# Recognition of a Vitis glutaredoxin domain by a nanobody

The nanobody covers a surface of loops and adjoining helices on a glutaredoxin domain-containing protein from Vitis, where aromatic side chains lie among acidic and basic ones. Every structure and effect described here comes from computer prediction rather than measurement.

Target sequence: MKCGITLTLFVLTASLCLPSSAAADHSSSDAAADFVKKTISSHKIAIFSKSYCPYCKRAKAVFKELNQVPYVVELDQREDGWNIQDALSGMVGRRTVPQVFINGKHIGGSDDTVEAYQSGDLAKLLGIAEEDSDDL

Starting nanobody: QVQLQESGGGLVQAGGSLRLSCAASGSLSSLTVMGWYRQAPGKQRELVAAILYDGDTKYANSVKGRFTISRDNAANTVYLQMNSLKPEDTAVYYCNVDDDENGTGWIDYWGQGTQVTVSS

Computed backbone of the complex, before any changes:
Amino acid sequence: MKCGITLTLFVLTASLCLPSSAAADHSSSDAAADFVKKTISSHKIAIFSKSYCPYCKRAKAVFKELNQVPYVVELDQREDGWNIQDALSGMVGRRTVPQVFINGKHIGGSDDTVEAYQSGDLAKLLGIAEEDSDDL
Amino acid sequence: QVQLQESGGGLVQAGGSLRLSCAASGSLSSLTVMGWYRQAPGKQRELVAAILYDGDTKYANSVKGRFTISRDNAANTVYLQMNSLKPEDTAVYYCNVDDDENGTGWIDYWGQGTQVTVSS
């Protein structure tokens, strides 16, 4: 079966291929997508952020209230930050920051994070939910 | 809703200077961040400089001491003064504005880019 070779040949006519760079291994856009996927899978809490963004600061403050330390990718402080943001937007359908992930699950932006915090869902996802189990 | 118009790019000899300008139109919040990114052929788009509404600035290490960012909040315009230009500064320079997207998040807006070419 020549599926891999067919994909390579199809890149030569790339105007009809998914412009997603799916056929171009480890180009700069592929490297950014790989970074996003690895970051999400390697960290309990990952936040894609810009250091000066007020919504990003709000999302971080939620985790501070829960005594949790997120892994934060500050897109404005990286040379590849634009490519990371572009790859991330292709995965989540939005270019906004912040974008929050817990245990590989996309929570959403700042509003989604606050809502999850207020409902108690965030603490459950983190494995720190409050329990009233002192019934002795 | 936000439109960005860049100007000031061109061809310059090494050691020379250029001043880039970008005027933003449309509604901007009072917390906007304005800035400049660049992309050389075959390279990633990278931050060059950013300036917050309050005047706080950030620079890429490669341009510190040579480039100066400034903004005119009344004109919604950001400037990049580029001195002591090197061939390595050759790139398309993009104006960037980060601002509120109607409370749903903080979104980036981009200009079309202006070419800066530094000949040796």
């Amino acid at each position: 079966m020549k599926c891999g070779i067919t994909l390579t040949l199809f890149v030569l006519t790339a105007s009809l291929c998914l412009p997603s760079s799916a056929a171009a291994d480890h180009s700069s856009s592929d490297a950014a997508a790989d970074f996003v996927k690895k970051t999400i899978s390697s960290h309990k809490i990952a936040i894609f952020s810009k250091s000066y963004c007020p919504y990003c600061k709000r999302a971080k403050a939620v985790f501070k209230e829960l005594n949790q330390v997120p892994y934060v990718v500050e897109l404005d402080q990286r040379e590849d930050g634009w490519n990371i943001q572009d790859a991330l937007s292709g995965m989540v359908g939005r270019r906004t920051v912040p974008q929050v992930f817990i245990n590989g699950k996309h929570i959403g932006g700042s509003d989604d994070t606050v809502e999850a915090y207020q409902s108690g869902d965030l603490a459950k996802l983190l494995g720190i939910a409050e329990e009233d189990s002192d019934d002795l | 809703q936000v439109q960005l118009q860049e100007s000031g790019g061109g061809l310059v000899q090494a050691g020379g200077s250029l001043r880039l300008s970008c005027a933003a139109s449309g509604s901007l919040s009072s917390l906007t961040v304005m800035g400049w990114y660049r992309q050389a052929p075959g390279k990633q788009r990278e931050l060059v400089a950013a300036i917050l509404y309050d005047g706080d600035t950030k620079y890429a290490n490669s341009v510190k001491g040579r480039f100066t960012i400034s903004r005119d909040n009344a004109a919604n315009t950001v400037y990049l003064q580029m001195n002591s230009l090197k061939p390595e500064d050759t790139a398309v320079y993009y104006c960037n504005v980060d601002d509120d997207e109607n409370g749903t998040g903080w979104i980036d807006y981009w200009g079309q880019g202006t070419q800066v070419t530094v000949s040796s």

Numbering runs sequentially along each chain, without an antibody scheme. Each trial alters the template, meaning the best design so far, and residues belong to the nanobody unless assigned to the target.

## Trial 1: D100W

D100, in CDR3, hydrogen-bonds to target Y55 and rests against it. Relative to the template, D100W makes the predicted interaction much weaker. No reliable pose emerges. The bulky indole probably cannot fit or bond as the small carboxylate does.

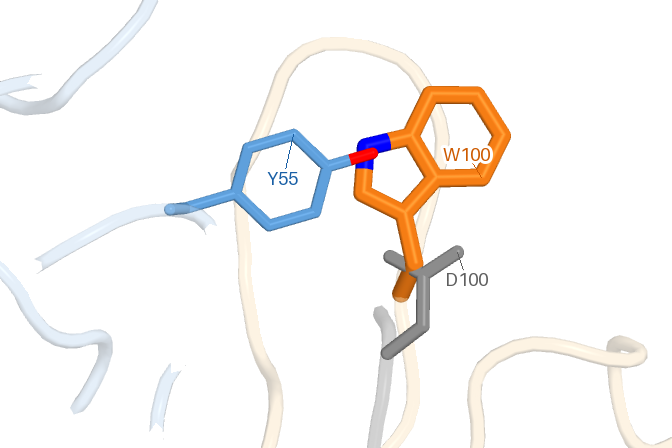
D100W beside target Y55, with the old side chain gray, the new one orange and the target blue. In every panel, a dashed line is a polar contact in that particular model; only those that persist from model to model count as bonds in the text.

## Trial 2: L52P, T104R and D108R

L52, in CDR2, lies against target Y52. In CDR3, T104 grazes target D111, and D108 forms a salt bridge with target R95. The computed binding call for L52P, T104R and D108R together is a large loss, with no dependable pose. Charge repulsion at 108 and backbone strain from proline are plausible causes, but their effects cannot be separated.

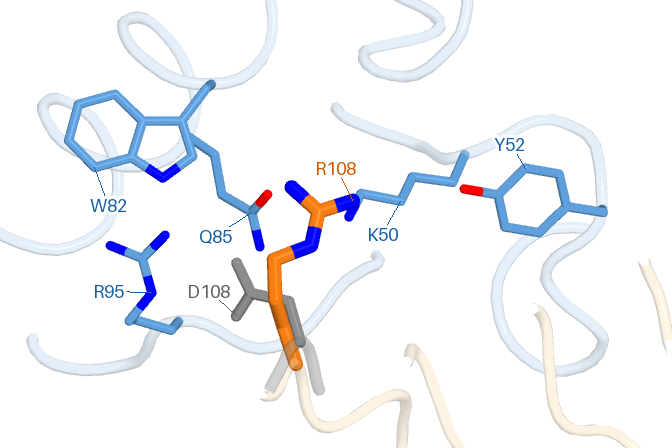
D108R, superimposed on the template's pose, with target K50, Y52, W82, Q85 and R95.

## Trial 3: D98K

D98, in CDR3, forms a salt bridge with target K50 and both hydrogen-bonds to and packs against target Y52. Calculations indicate that D98K strongly disfavors complex formation. The placement becomes uncertain, presumably because a positive charge now faces the target's lysine.

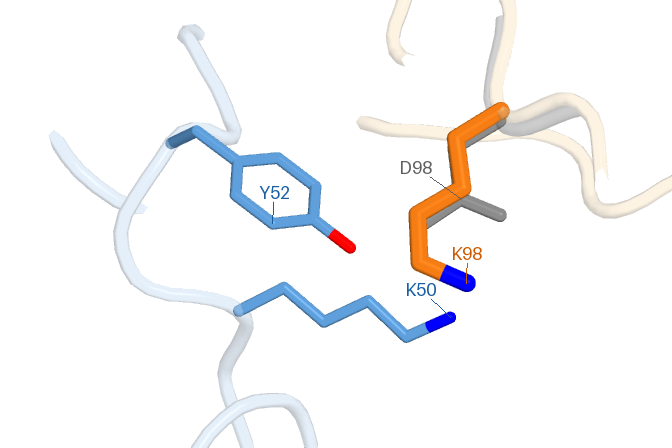
D98K, overlaid on the template's pose, with target K50 and Y52.

## Trial 4: D98E

D98E lengthens the same acid, the partner of target K50 and Y52, by one methylene. Against the target, it makes for an essentially unchanged binder in the prediction. Glutamate keeps the salt bridge and hydrogen bond and packs against both residues, suggesting that this site tolerates extra length. The template retains aspartate.

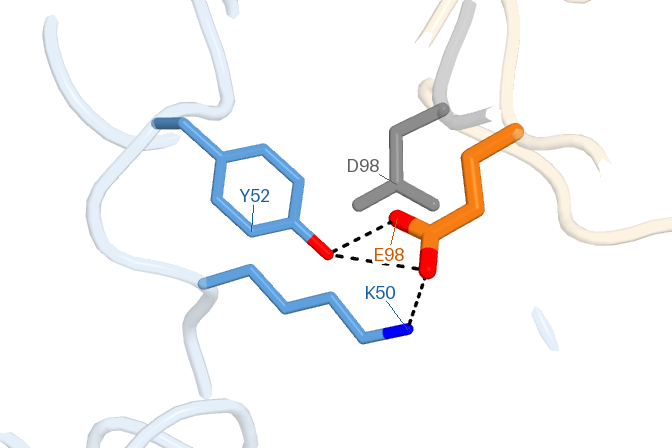
D98E with target K50 and Y52.

## Trial 5: D100G

D100G removes the CDR3 side chain that bonds to and leans on target Y55. Per the model, it probably impairs recognition. Glycine only brushes the tyrosine, and a new backbone hydrogen bond between T104 and target S110 apparently fails to compensate. With both tryptophan and glycine disfavored, aspartate's own contact seems to matter.

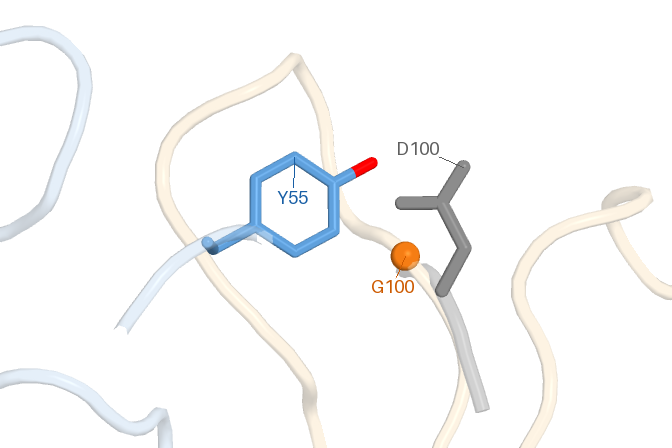
D100G beside target Y55.

## Trial 6: L52V

L52V shortens the CDR2 side chain that rests on target Y52. Relative to the template, it makes the predicted interaction stronger. Valine has no persistent target contact here, but L31, in CDR1, now packs against target P54. The smaller residue may let neighboring loops settle closer. L52V enters the template.

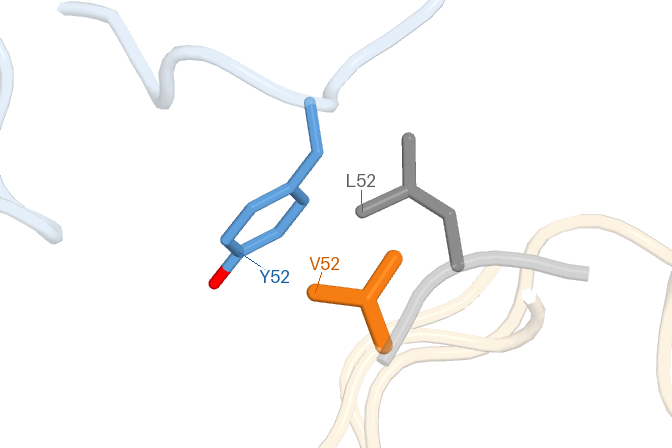
L52V near target Y52.

## Trial 7: Y53F

Y53F removes the hydroxyl from a CDR2 residue with no lasting target contact. The computed binding call is no appreciable change. Phenylalanine also stays clear of the target, so the hydroxyl appears to contribute little in this pose. The template keeps tyrosine.

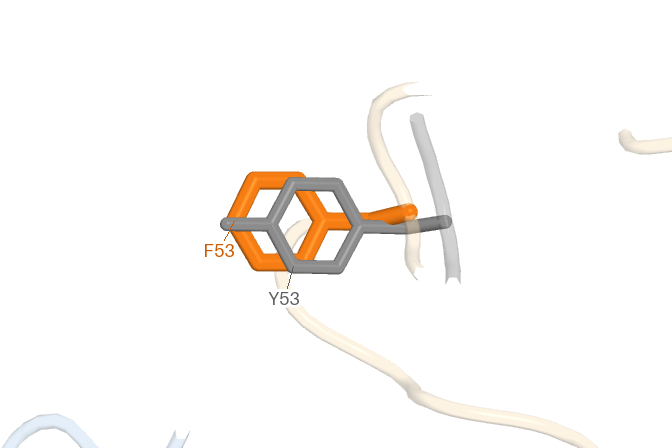
Y53F, with no target residue near enough to be drawn.

## Trial 8: N102G

N102, in CDR3, likewise makes no steady contact with the target. Calculations indicate that N102G strongly disfavors complex formation.

Glycine makes no contact either, but the interface shifts. Q44 meets target D80, V52 meets target Y52, and K58 pairs with target D76. Meanwhile L31 leaves target P54, and D98 loses its hydrogen bond and packing with target Y52. Altered loop flexibility may be responsible in this template, although the local contacts offer no explanation.

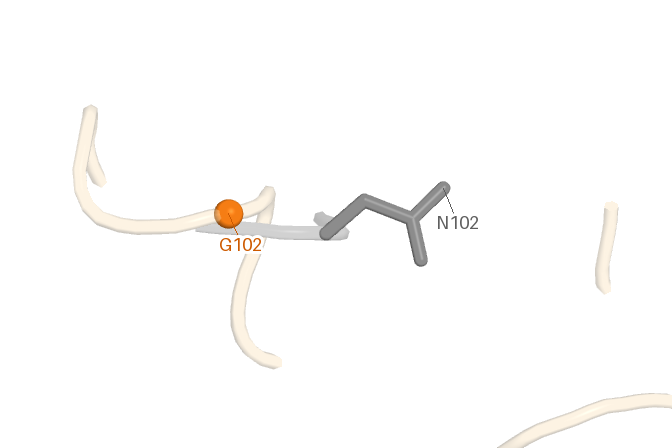
N102G, with no target residue within drawing range.

## Trial 9: D98N

D98N substitutes a neutral amide for the acid that engages target K50 and Y52. Against the target, it makes for a much worse predicted binder. Asparagine keeps only a hydrogen bond to target K50. E101 reaches target T96, but L31 and W106 lose their packing on target P54 and V97, respectively. Together, the lysine, glutamate and asparagine variants suggest that position 98 needs negative charge.

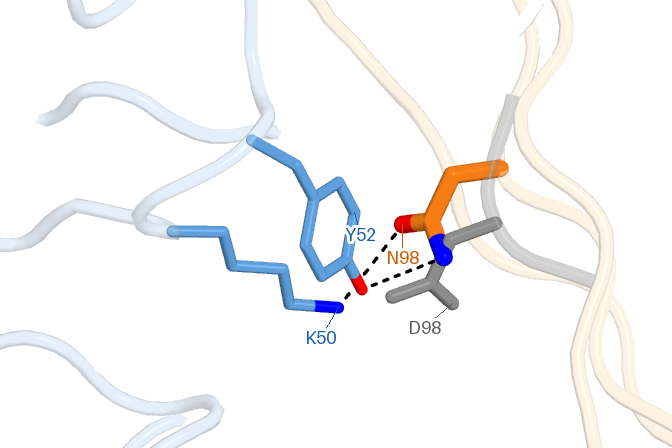
D98N with target K50 and Y52.

## Trial 10: W106I

W106, in CDR3, spreads across target Y52, C53, P54, Y55 and V97, and forms a backbone-to-backbone hydrogen bond with that valine. Per the model, W106I probably enhances recognition.

Isoleucine preserves the backbone bond and packs against target C53 and Y55. In addition, L31 reaches target Y55, Y53 hydrogen-bonds to the backbone of target Y52, and E101 meets target T96. A more compact hydrophobic group may give these other residues room to approach. W106I is carried forward.

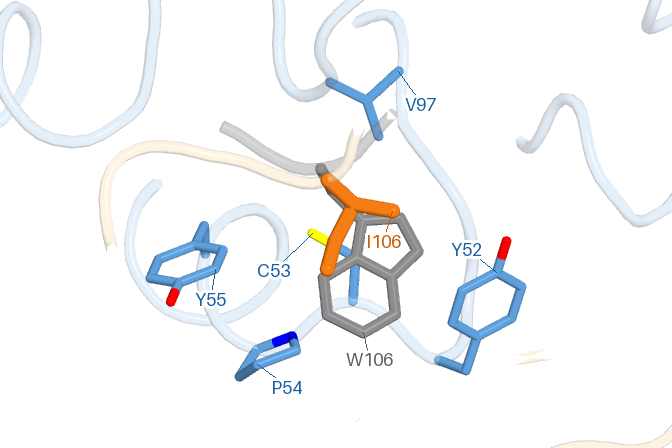
W106I with target Y52, C53, P54, Y55 and V97.

## Trial 11: K58I

K58, in CDR2, forms a salt bridge with target D76 in the current template. K58I makes the predicted interaction stronger. Isoleucine gives up the ion pair and packs against target Y52. Covering that ring is plausibly worth more than a salt bridge that must compete with water. The template takes on K58I.

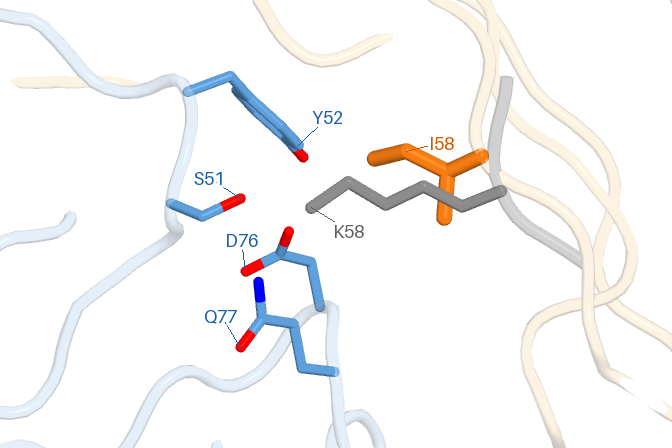
K58I with target S51, Y52, D76 and Q77.

## Trial 12: Y53W

Y53, in CDR2, now hydrogen-bonds to the backbone of target Y52. The computed binding call for Y53W is a loss. Tryptophan makes only glancing contact with target Y52 and P54, and L31 loses its packing on that proline. The larger ring may fit too poorly to replace the lost bond with useful packing.

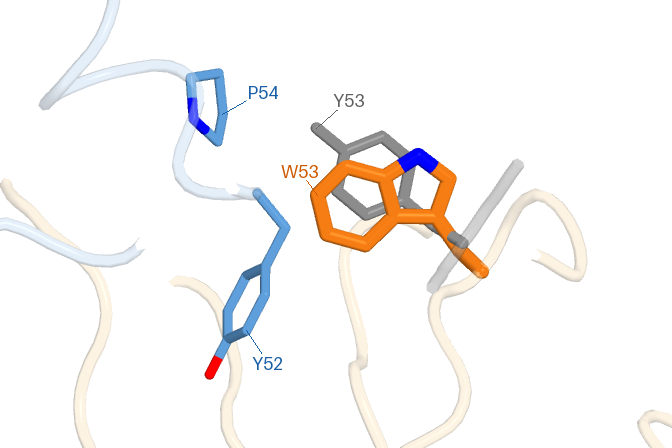
Y53W near target Y52 and P54.

## Trial 13: D108E

D108E extends the CDR3 acid that pairs with target R95. Calculations indicate that it strongly disfavors complex formation, and they yield no trustworthy pose. Since the charge is preserved, this site probably demands a more exact geometry than position 98, where the same replacement is tolerated.

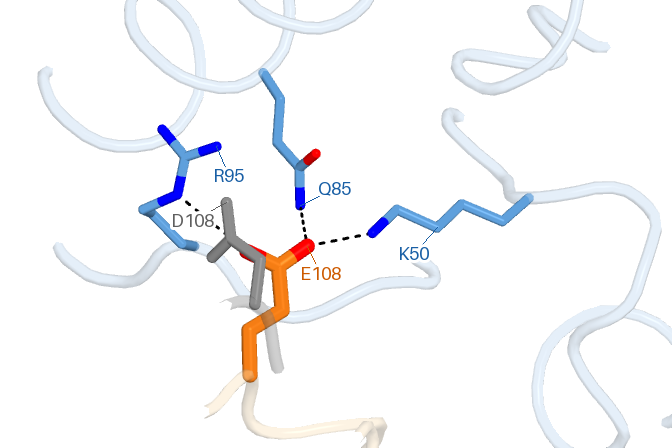
D108E with target K50, Q85 and R95.

## Trial 14: L31I, Y53F and N102G

L31, in CDR1, packs against target P54 and Y55. Y53, in CDR2, bonds to the backbone of target Y52, while N102, in CDR3, has no steady contact. Against the target, L31I, Y53F and N102G together make for a better predicted binder, and all three enter the template.

I31 keeps both contacts, F53 rests on target P54, and the G102 backbone hydrogen-bonds to target Y55. G103 and T104 gain backbone-to-backbone bonds with target D111 and S110, respectively, and T104 also packs against target T96. Glycine may help the loop lie along the target, but no single replacement can be credited. On an earlier template, Y53F alone is neutral and N102G alone strongly unfavorable, so context appears to matter.

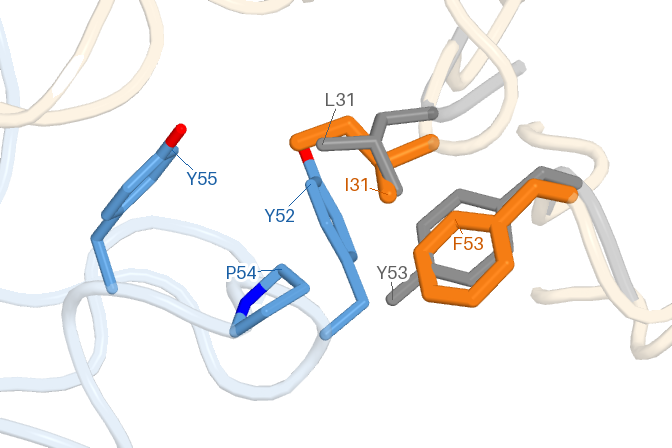
L31I and Y53F with target Y52, P54 and Y55.

## Trial 15: F53S

F53S exchanges the CDR2 ring lying on target P54 for a small polar group. Per the model, it probably impairs recognition severely. Serine makes no lasting contact, I31 leaves target P54 and Y55, and D98 stops packing against target Y52, although Q44 gains a hydrogen bond to the backbone of target D80. A six-membered ring here seems to support the neighboring contacts.

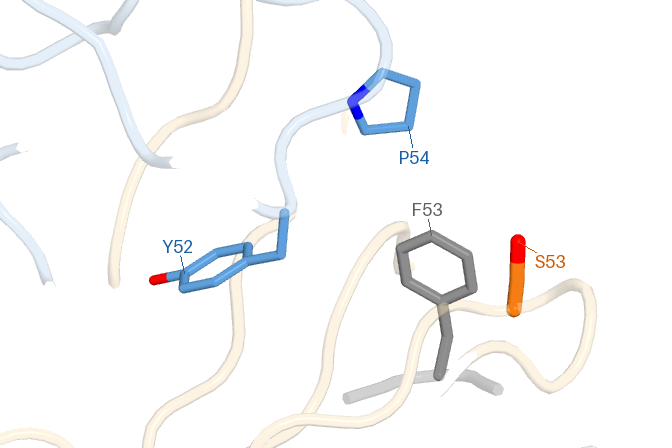
F53S near target Y52 and P54.

## Trial 16: I107P

I107, in CDR3, packs against target R95 and T96. Relative to the template, I107P makes the predicted interaction much weaker. No credible pose results. Proline restricts the backbone and removes its amide hydrogen, which could distort the segment between the V97 and R95 contacts on the target.

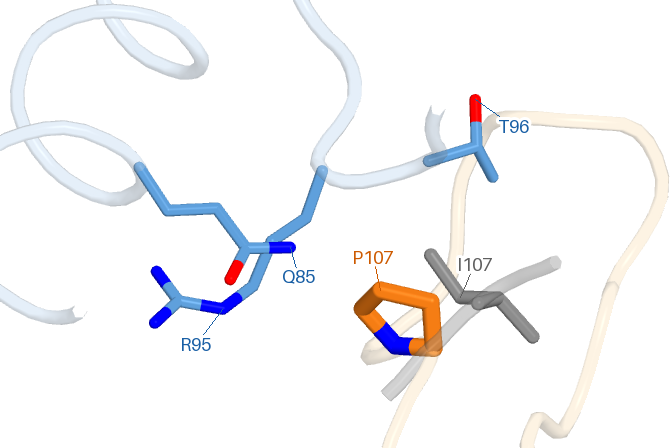
I107P with target Q85, R95 and T96.

## Trial 17: I106S

I106, in CDR3, now packs against target Y52, C53, Y55 and V97 and retains its backbone bond to the valine. The computed binding call for I106S is a large loss. Serine keeps only that bond, while I31 leaves target P54 and G102 loses its bond to target Y55. The site seems to need hydrophobic filling, with tryptophan larger than ideal and serine too small and polar.

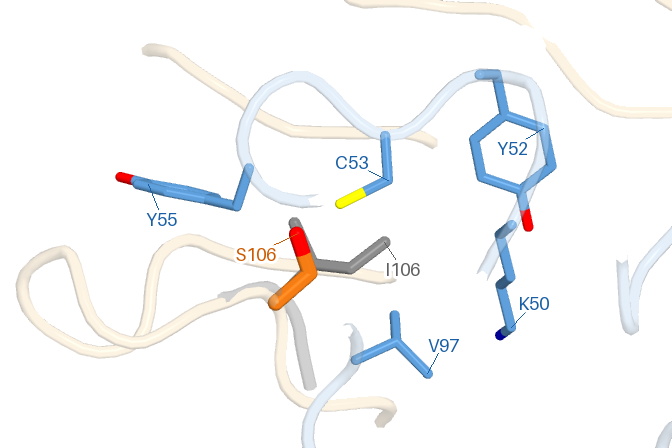
I106S with target K50, Y52, C53, Y55 and V97.

## What the target asks of a binder

The best design is the template from trial 14, carrying L31I, L52V, Y53F, K58I, N102G and W106I. It is predicted to bind far better than the starting nanobody, and its interface is modelled with confidence.

Final nanobody: QVQLQESGGGLVQAGGSLRLSCAASGSLSSITVMGWYRQAPGKQRELVAAIVFDGDTIYANSVKGRFTISRDNAANTVYLQMNSLKPEDTAVYYCNVDDDEGGTGIIDYWGQGTQVTVSS

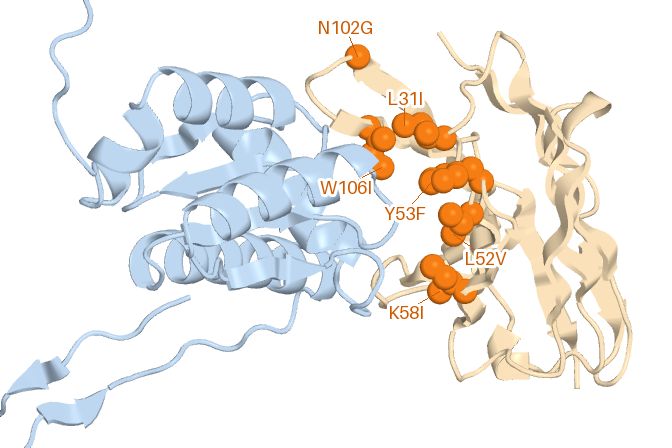
The final complex, with the target pale blue, the nanobody pale orange and the side chains that differ from the start as orange spheres.

The predictions favor moderately sized hydrophobic groups around the target segment from Y52 to Y55. V33, V52 and I58 cover target Y52, I31 and F53 meet target P54, and I106 fills the space beside target C53 and V97.

They also favor three acids in CDR3: aspartate or glutamate at 98 for target K50 and Y52, aspartate at 100 for target Y55, and aspartate at 108 for target R95. Backbone hydrogen bonds from residues 102, 103, 104 and 106 further secure the modelled loop, and I107 rests on target R95 and T96. Framework residues Q44, R45 and W110 contact the target's D80, W82 and N83, though no trial tests their contribution.

The calculations argue against neutralizing or reversing the charge at 98, tryptophan or glycine at 100, a longer acid at 108, proline at 107, and tryptophan or serine at 53 and 106. They support glycine at 102 only in combination with the other replacements of the final design.